# A nanobody against the helix and strand of a plant HMA domain

A leucine lay on a helix of the target, a hydrophobic side chain among lysines and arginines, close to a neighbouring strand. This surface, on an HMA domain-containing protein from flowering plants (Mesangiospermae), was the setting for a series of nanobody (VHH) variants. Every structure and binding outcome described here came from computational prediction, and none was measured.

Target sequence: MMKQKIVVKVEMRCEKCRTKALKVAAKMNGVSSMGLEGEEKDKVVVIGDGIDSVKFVKRLRRKVGGVQIVSVTAVA

Starting nanobody: QLQLVESGGGLVQAGGSMRLSCAASGTIFHYEMGWHRQAPGKQRELVAKILFNLPKYDDSVKGRFTISRDNTKNTVYLQMNSLKVEDTAVYYCAADSFLDDDLVYWGQGTQVTVSS

Structure prediction before any mutation:
Amino acid sequence: MMKQKIVVKVEMRCEKCRTKALKVAAKMNGVSSMGLEGEEKDKVVVIGDGIDSVKFVKRLRRKVGGVQIVSVTAVA
Amino acid sequence: QLQLVESGGGLVQAGGSMRLSCAASGTIFHYEMGWHRQAPGKQRELVAKILFNLPKYDDSVKGRFTISRDNTKNTVYLQMNSLKVEDTAVYYCAADSFLDDDLVYWGQGTQVTVSS
């Protein structure tokens, strides 16, 4: 089964922004793996099946800050 | 009901190293995992915590201790280097559910004694 890997870049302007972003990602349906990447730890990576990327971005914008989709790719 | 079991504690000379392990009875994916310690007569204090791959440390252990997690083994580790006598305490593993704000599970603790 092909899973999706979604990478988004998030404005991390607060002390707890990274924690908030990870909590939003972990609550999304379909996520089986996730974490922070990038030198600034400002990219949220989620891997899973059936993740609603539009809802993910909307929730991040509401709870954390500006969001840009970096990539959505298929992975094994 | 998540159960946590610590292991790896014992007696070590100052300057030495020790690795603690915390085995969980189920998935730790939805938890912020952490290590706390309590010295005699003192309050339990946070040592390190980790949310996915984002670790945070108390200033007293930065550069000496490393927290890590292996979700496939449902295990959390604390590598302790350059140990000092003041690191002597009972070390507790904690799992703080970020899906249920009031839910924290604790292990029974493992004694670490650093001798001079």

Residues were numbered sequentially along each chain, without an antibody numbering scheme. Each candidate carried a single change to the current lead, the best design up to that point, and was compared with it.

## The binder's three loops

The first candidate carried Phe98Pro in CDR3. The starting design could not be placed reliably on the target, so neither Phe98 nor any of its other residues had assignable contacts. Predicted affinity fell, and the placement stayed uncertain. Proline may have restricted the loop unfavourably while offering less surface.

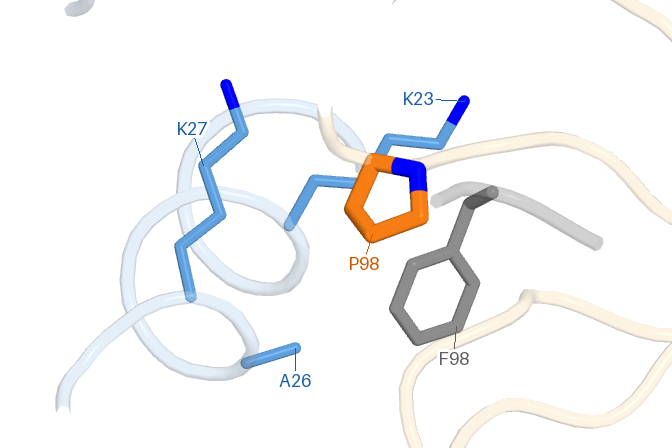
Phe98Pro near target Lys23, Ala26 and Lys27, with the old side chain gray, the new one orange and target residues blue. In every panel, a dashed line is a polar contact in that particular model; the text follows the consensus of the predictions, so the two can differ.

Leu51Val shortened an aliphatic side chain in CDR2. The candidate ranked about the same and was not kept. Val51 rested against target Leu22, the helix leucine, but that contact brought no clear advantage.

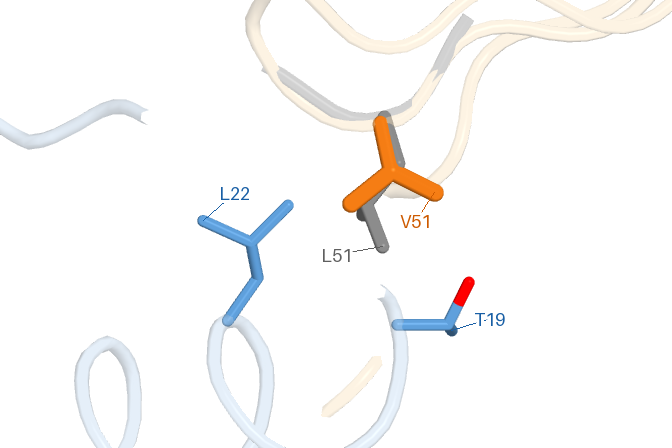
Leu51Val beside target Thr19 and Leu22.

Leu54Pro replaced another CDR2 leucine. It ranked worse, with no dependable binding geometry. The loss of side-chain reach or of backbone freedom could have been responsible.

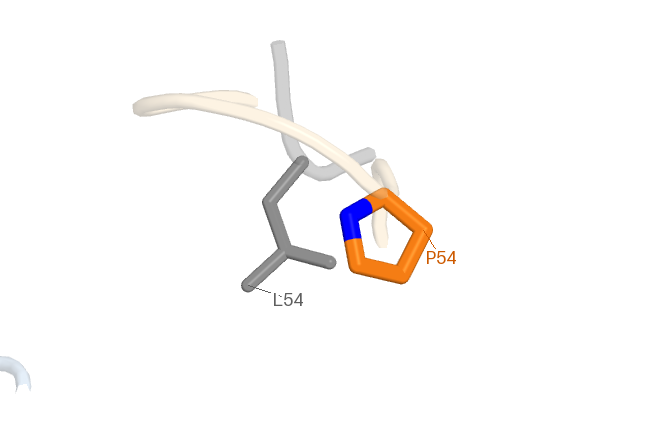
Leu54Pro, with the old binder laid onto the new pose and no target residue close enough to draw.

In CDR1, Phe29Gln exchanged an aromatic ring for a polar amide. The change was expected to reduce affinity. The complex remained ill defined, so lost hydrophobic surface was only a possible explanation.

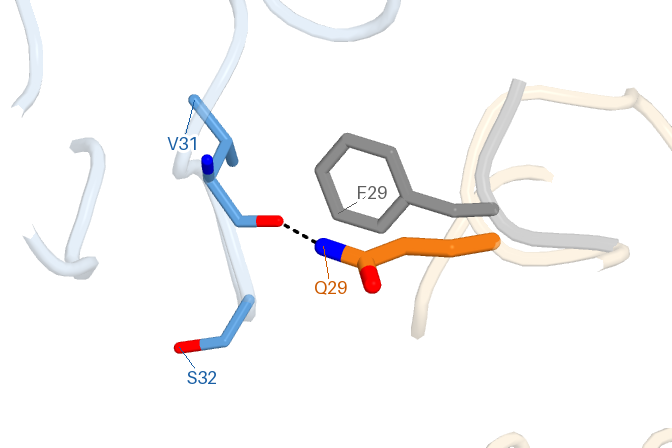
Phe29Gln near target Val31 and Ser32, with the old binder laid onto the new pose.

Phe29Tyr kept the ring and added a hydroxyl. Predicted affinity fell here too, again without a settled pose. Together, the two changes suggested that position 29 tolerated added polarity poorly.

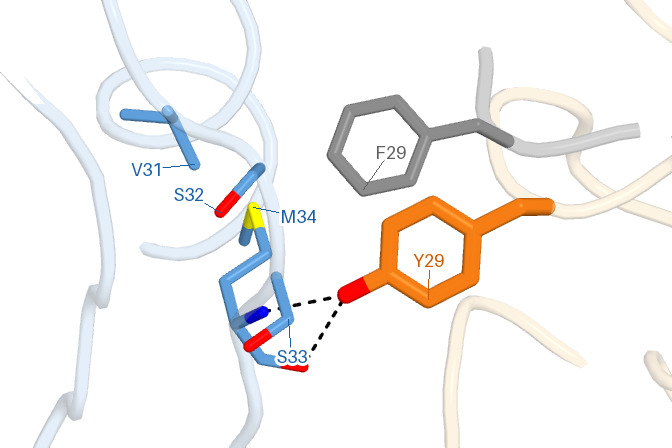
Phe29Tyr with target Val31, Ser32, Ser33 and Met34.

## Along CDR2

Asn53Tyr put a large aromatic group in place of a small amide. This candidate ranked worse. Its orientation on the target was uncertain, leaving no contacts to explain the result.

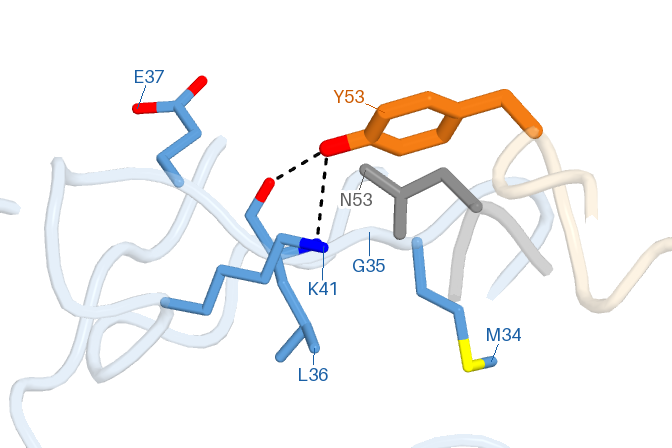
Asn53Tyr with target Met34, Gly35, Leu36, Glu37 and Lys41.

Asn53Asp preserved the side chain's size but made it negative. It was predicted to diminish binding and gave no reliable pose. Since aspartate lacks asparagine's side-chain hydrogen-bond donor, the amide itself may have mattered.

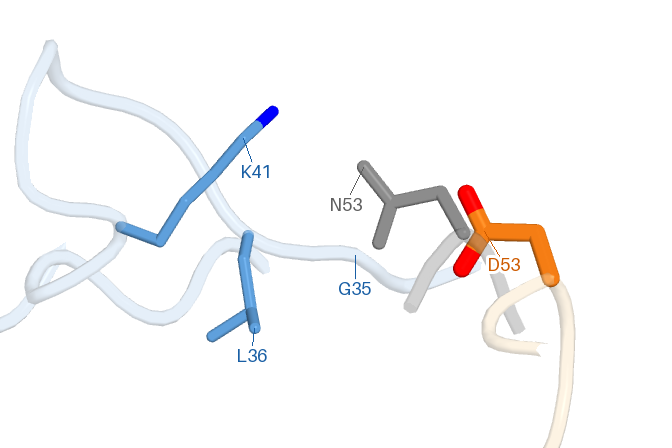
Asn53Asp near target Gly35, Leu36 and Lys41.

Next door, Leu54Val introduced a shorter, beta-branched side chain. Predicted affinity dropped, and the docking stayed unresolved. Hydrophobic character alone was apparently insufficient at this position.

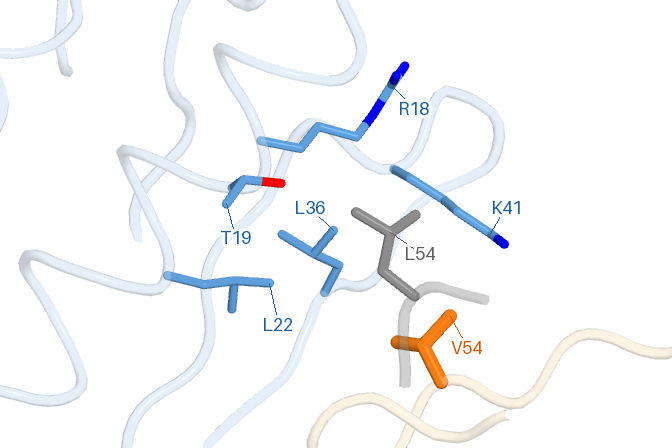
Leu54Val among target Arg18, Thr19, Leu22, Leu36 and Lys41.

Leu54Phe offered a larger, flat side chain at the same place. It ranked worse than the starting design, which was still the current lead. No trustworthy interface emerged to show why.

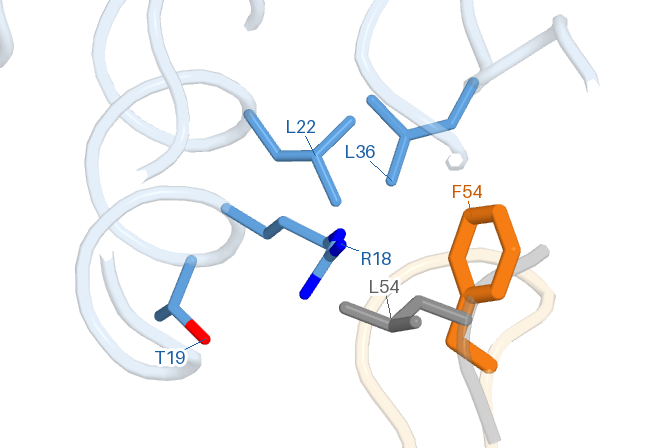
Leu54Phe with target Arg18, Thr19, Leu22 and Leu36.

Pro55Ala exchanged the CDR2 proline for a small residue with an ordinary backbone. Predicted affinity rose sharply, and this candidate became the current lead. The nanobody now had a defined position on the target, although Ala55 itself made no consistent contact. The effect was probably indirect: removing the proline ring frees a backbone torsion and restores an amide hydrogen, which may have let neighbouring residues face the target.

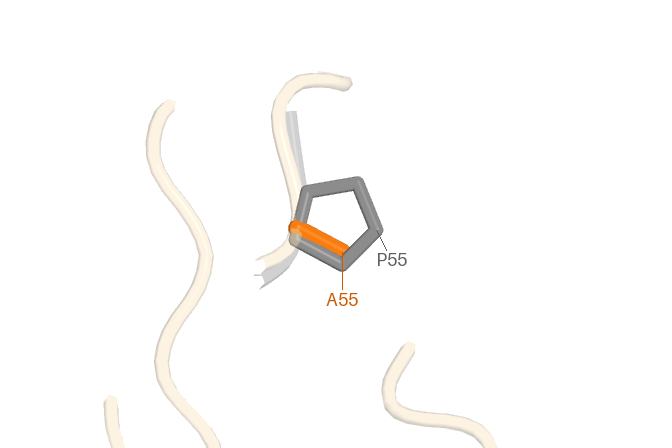
Pro55Ala, with no target residue close enough to draw.

## The end of the helix at target Lys27

With Ala55 in place, Leu99Trp enlarged a CDR3 residue that lay against target Lys27. The candidate ranked worse and was set aside. Trp99 touched the same lysine and nothing more, so its extra bulk seemed to have found no additional partner.

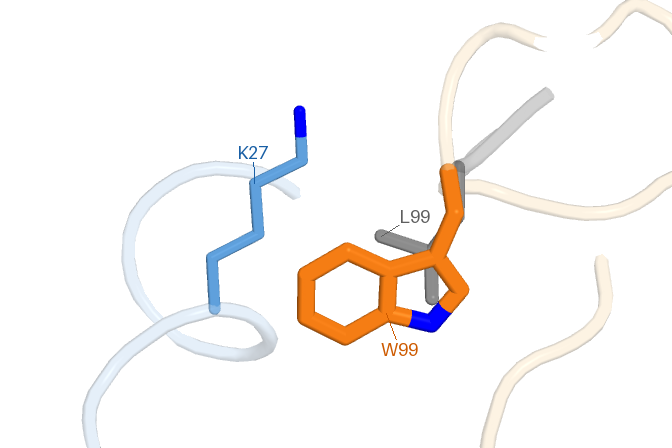
Leu99Trp beside target Lys27.

## Between helix and strand

Leu54Phe was tried again, now alongside Ala55. In the current lead, Leu54 touched target Arg18 and Leu22 on the helix and Leu36 on the strand. Predicted affinity fell steeply, and the defined pose was lost. Phenylalanine had thus fared poorly in both backgrounds, perhaps because its shape fitted this junction badly.

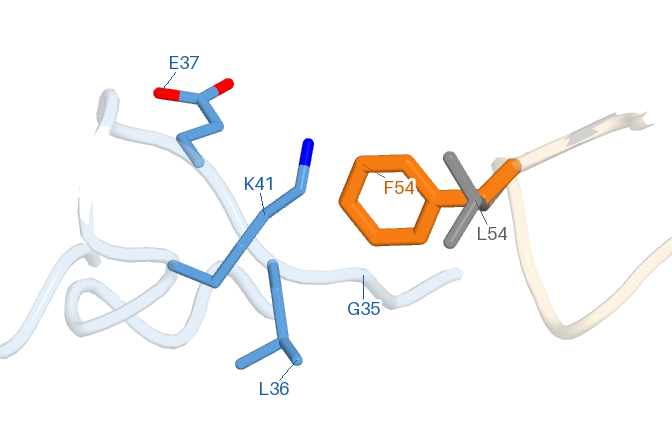
Leu54Phe near target Gly35, Leu36, Glu37 and Lys41, with the old binder laid onto the new pose.

Leu54Trp placed an indole where leucine met those same three target residues. The change was expected to enhance affinity, and it joined Ala55 in the current lead. Trp54 retained all three contacts and also reached target Lys41, while binder Lys56 gained a salt bridge to target Glu15.

An indole can cover leucines while lying along the long side chains of arginine and lysine, which plausibly suited this mixed surface. Given the phenylalanine results, aromaticity alone was not the explanation. Tryptophan's particular reach and shape were likelier causes.

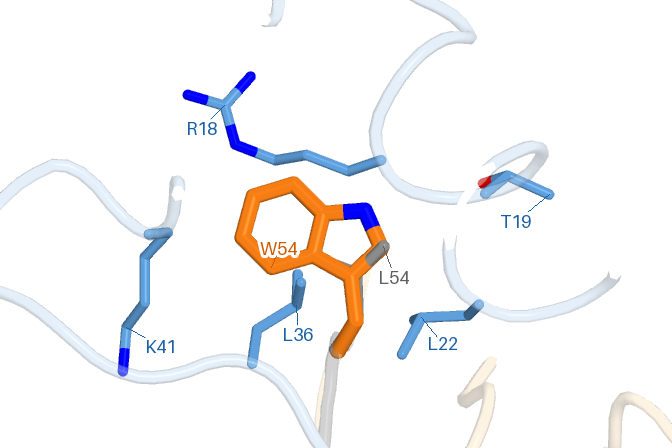
Leu54Trp among target Arg18, Thr19, Leu22, Leu36 and Lys41.

## The face of the helix

Leu51Gln put a polar amide where the binder's leucine nestled against target Thr19, Leu22 and Lys23. The candidate ranked far worse and could no longer be placed with confidence. Burying an amide without hydrogen-bond partners is costly, and this patch probably required a nonpolar residue. That reading agreed with the neutral result for valine in the starting design.

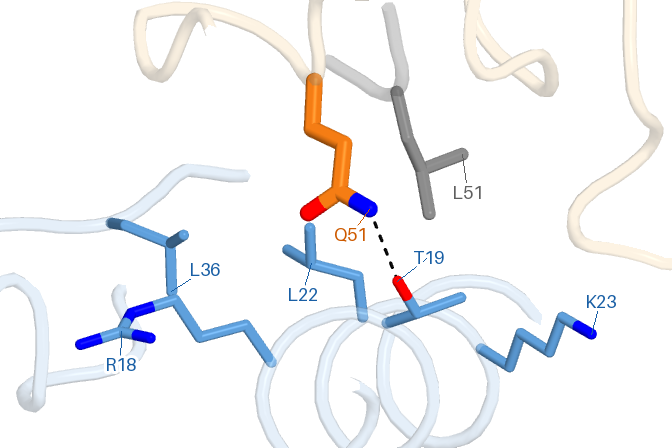
Leu51Gln with target Arg18, Thr19, Leu22, Lys23 and Leu36.

Lys56Arg kept the positive charge of the CDR2 residue paired with target Glu15. It was predicted to diminish binding greatly and was not adopted. Arg56 only grazed target Glu15 and Thr19, and the salt bridge was gone. Binder Trp54 picked up Glu15 but lost Leu22, binder Leu51 lost Lys23, and binder His30 lost its hydrogen bond to the backbone of target Ala26. The broader guanidinium group may have shifted the nanobody, disturbing contacts well beyond the changed residue.

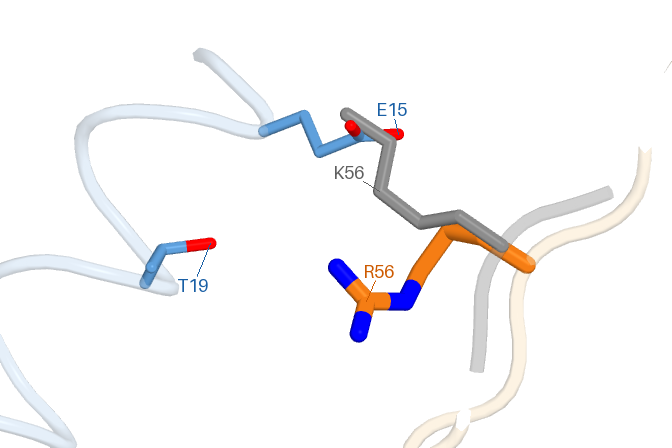
Lys56Arg near target Glu15 and Thr19.

In CDR3, Leu99Tyr replaced the leucine resting on target Lys27 with a phenol. Predicted affinity fell by a wide margin, leaving the current lead unchanged. Tyr99 still met Lys27, but the hydrogen bond from binder His30 to target Ala26 disappeared. As with tryptophan, a large ring added no partner here, and this one may have displaced CDR1.

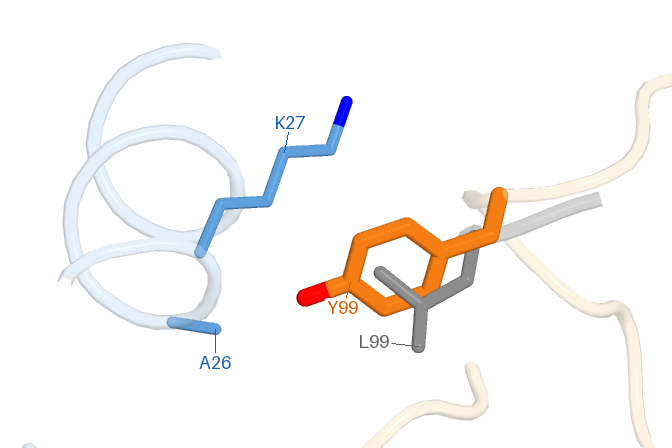
Leu99Tyr beside target Ala26 and Lys27.

Phe98Ile substituted a branched aliphatic side chain for the ring that touched target Lys23 and Ala26. The candidate ranked better and became the current lead. Ile98 held both contacts and added target Lys27. In CDR1, Phe29 gained contact with target Val31, and His30 settled against target Ala26. There were losses too: binder Leu99 left Lys27, and the salt bridge from binder Lys56 to Glu15 was absent.

A compact side chain, free of proline's backbone constraint, may have let CDR1 and CDR3 sit more snugly around the end of the helix. The result also suggested that the salt bridge was dispensable, and that its loss alone did not explain Lys56Arg.

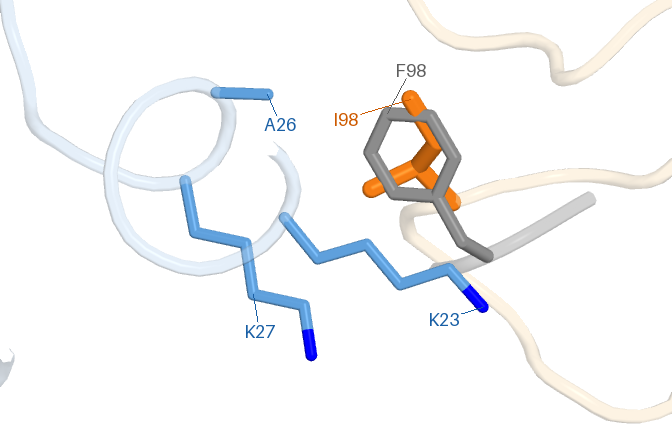
Phe98Ile with target Lys23, Ala26 and Lys27.

## The strand backbone

Asn53Leu put a nonpolar side chain of similar size where the binder's asparagine lay against target Gly35 and Leu36 and formed a hydrogen bond to the Leu36 backbone. The change was expected to reduce affinity severely and was not kept. No reliable pose remained. Leucine's side chain cannot form hydrogen bonds, and with tyrosine and aspartate also ranking worse, a small neutral amide seemed the best match for this stretch of backbone.

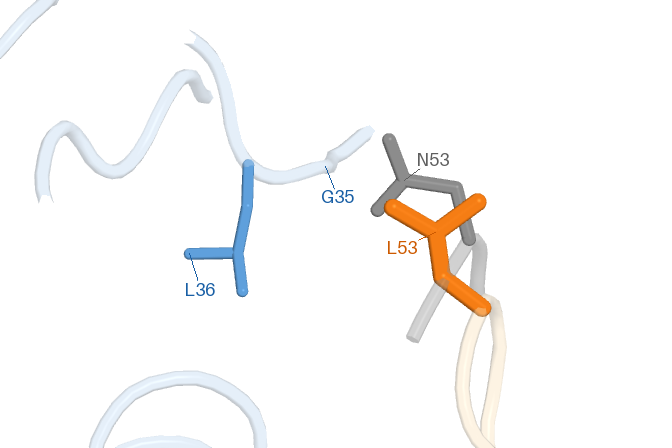
Asn53Leu beside target Gly35 and Leu36.

## The assembled interface

The best design overall combined Pro55Ala, Leu54Trp and Phe98Ile. It ranked far better than the starting nanobody, and its interface was predicted with confidence.

Final nanobody: QLQLVESGGGLVQAGGSMRLSCAASGTIFHYEMGWHRQAPGKQRELVAKILFNWAKYDDSVKGRFTISRDNTKNTVYLQMNSLKVEDTAVYYCAADSILDDDLVYWGQGTQVTVSS

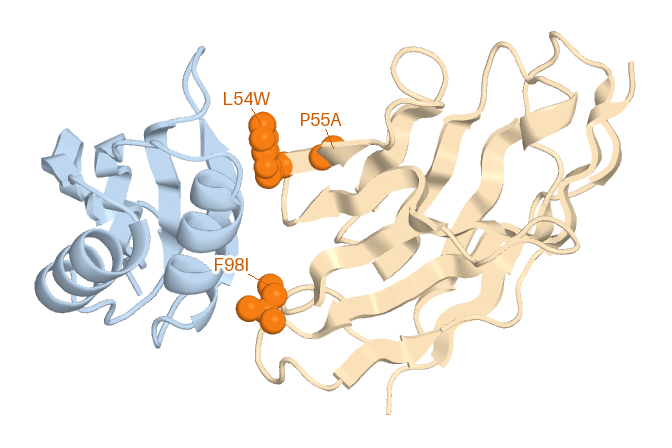
The whole final complex, with the target pale blue, the binder pale orange and the side chains changed by Leu54Trp, Pro55Ala and Phe98Ile as orange spheres.

The predictions favoured a binder that surrounded target Leu22 with hydrophobic CDR2 side chains. An aliphatic residue at 51 covered the helix face, and tryptophan at 54 spanned helix and strand out to target Lys41. Binder Phe52, which was never varied, touched target Leu22, Ala26 and Met34. Within this nonpolar cluster, asparagine at 53 supplied a hydrogen bond to the strand backbone, while alanine at 55 appeared to permit the necessary loop shape.

Toward the end of the helix, the predictions preferred isoleucine at binder position 98, against target Lys23, Ala26 and Lys27. In CDR1, phenylalanine at 29 lay on target Val31 and Ser32, and His30, also never varied, bonded to the backbone of target Ala26.

The changes to avoid, by these predictions, were proline at 54, 55 or 98, added polarity at 29 or 51, large aromatic rings at 99, and loss of the amide at 53. Even close chemical relatives were disfavoured, among them valine or phenylalanine at 54 and arginine for lysine at 56.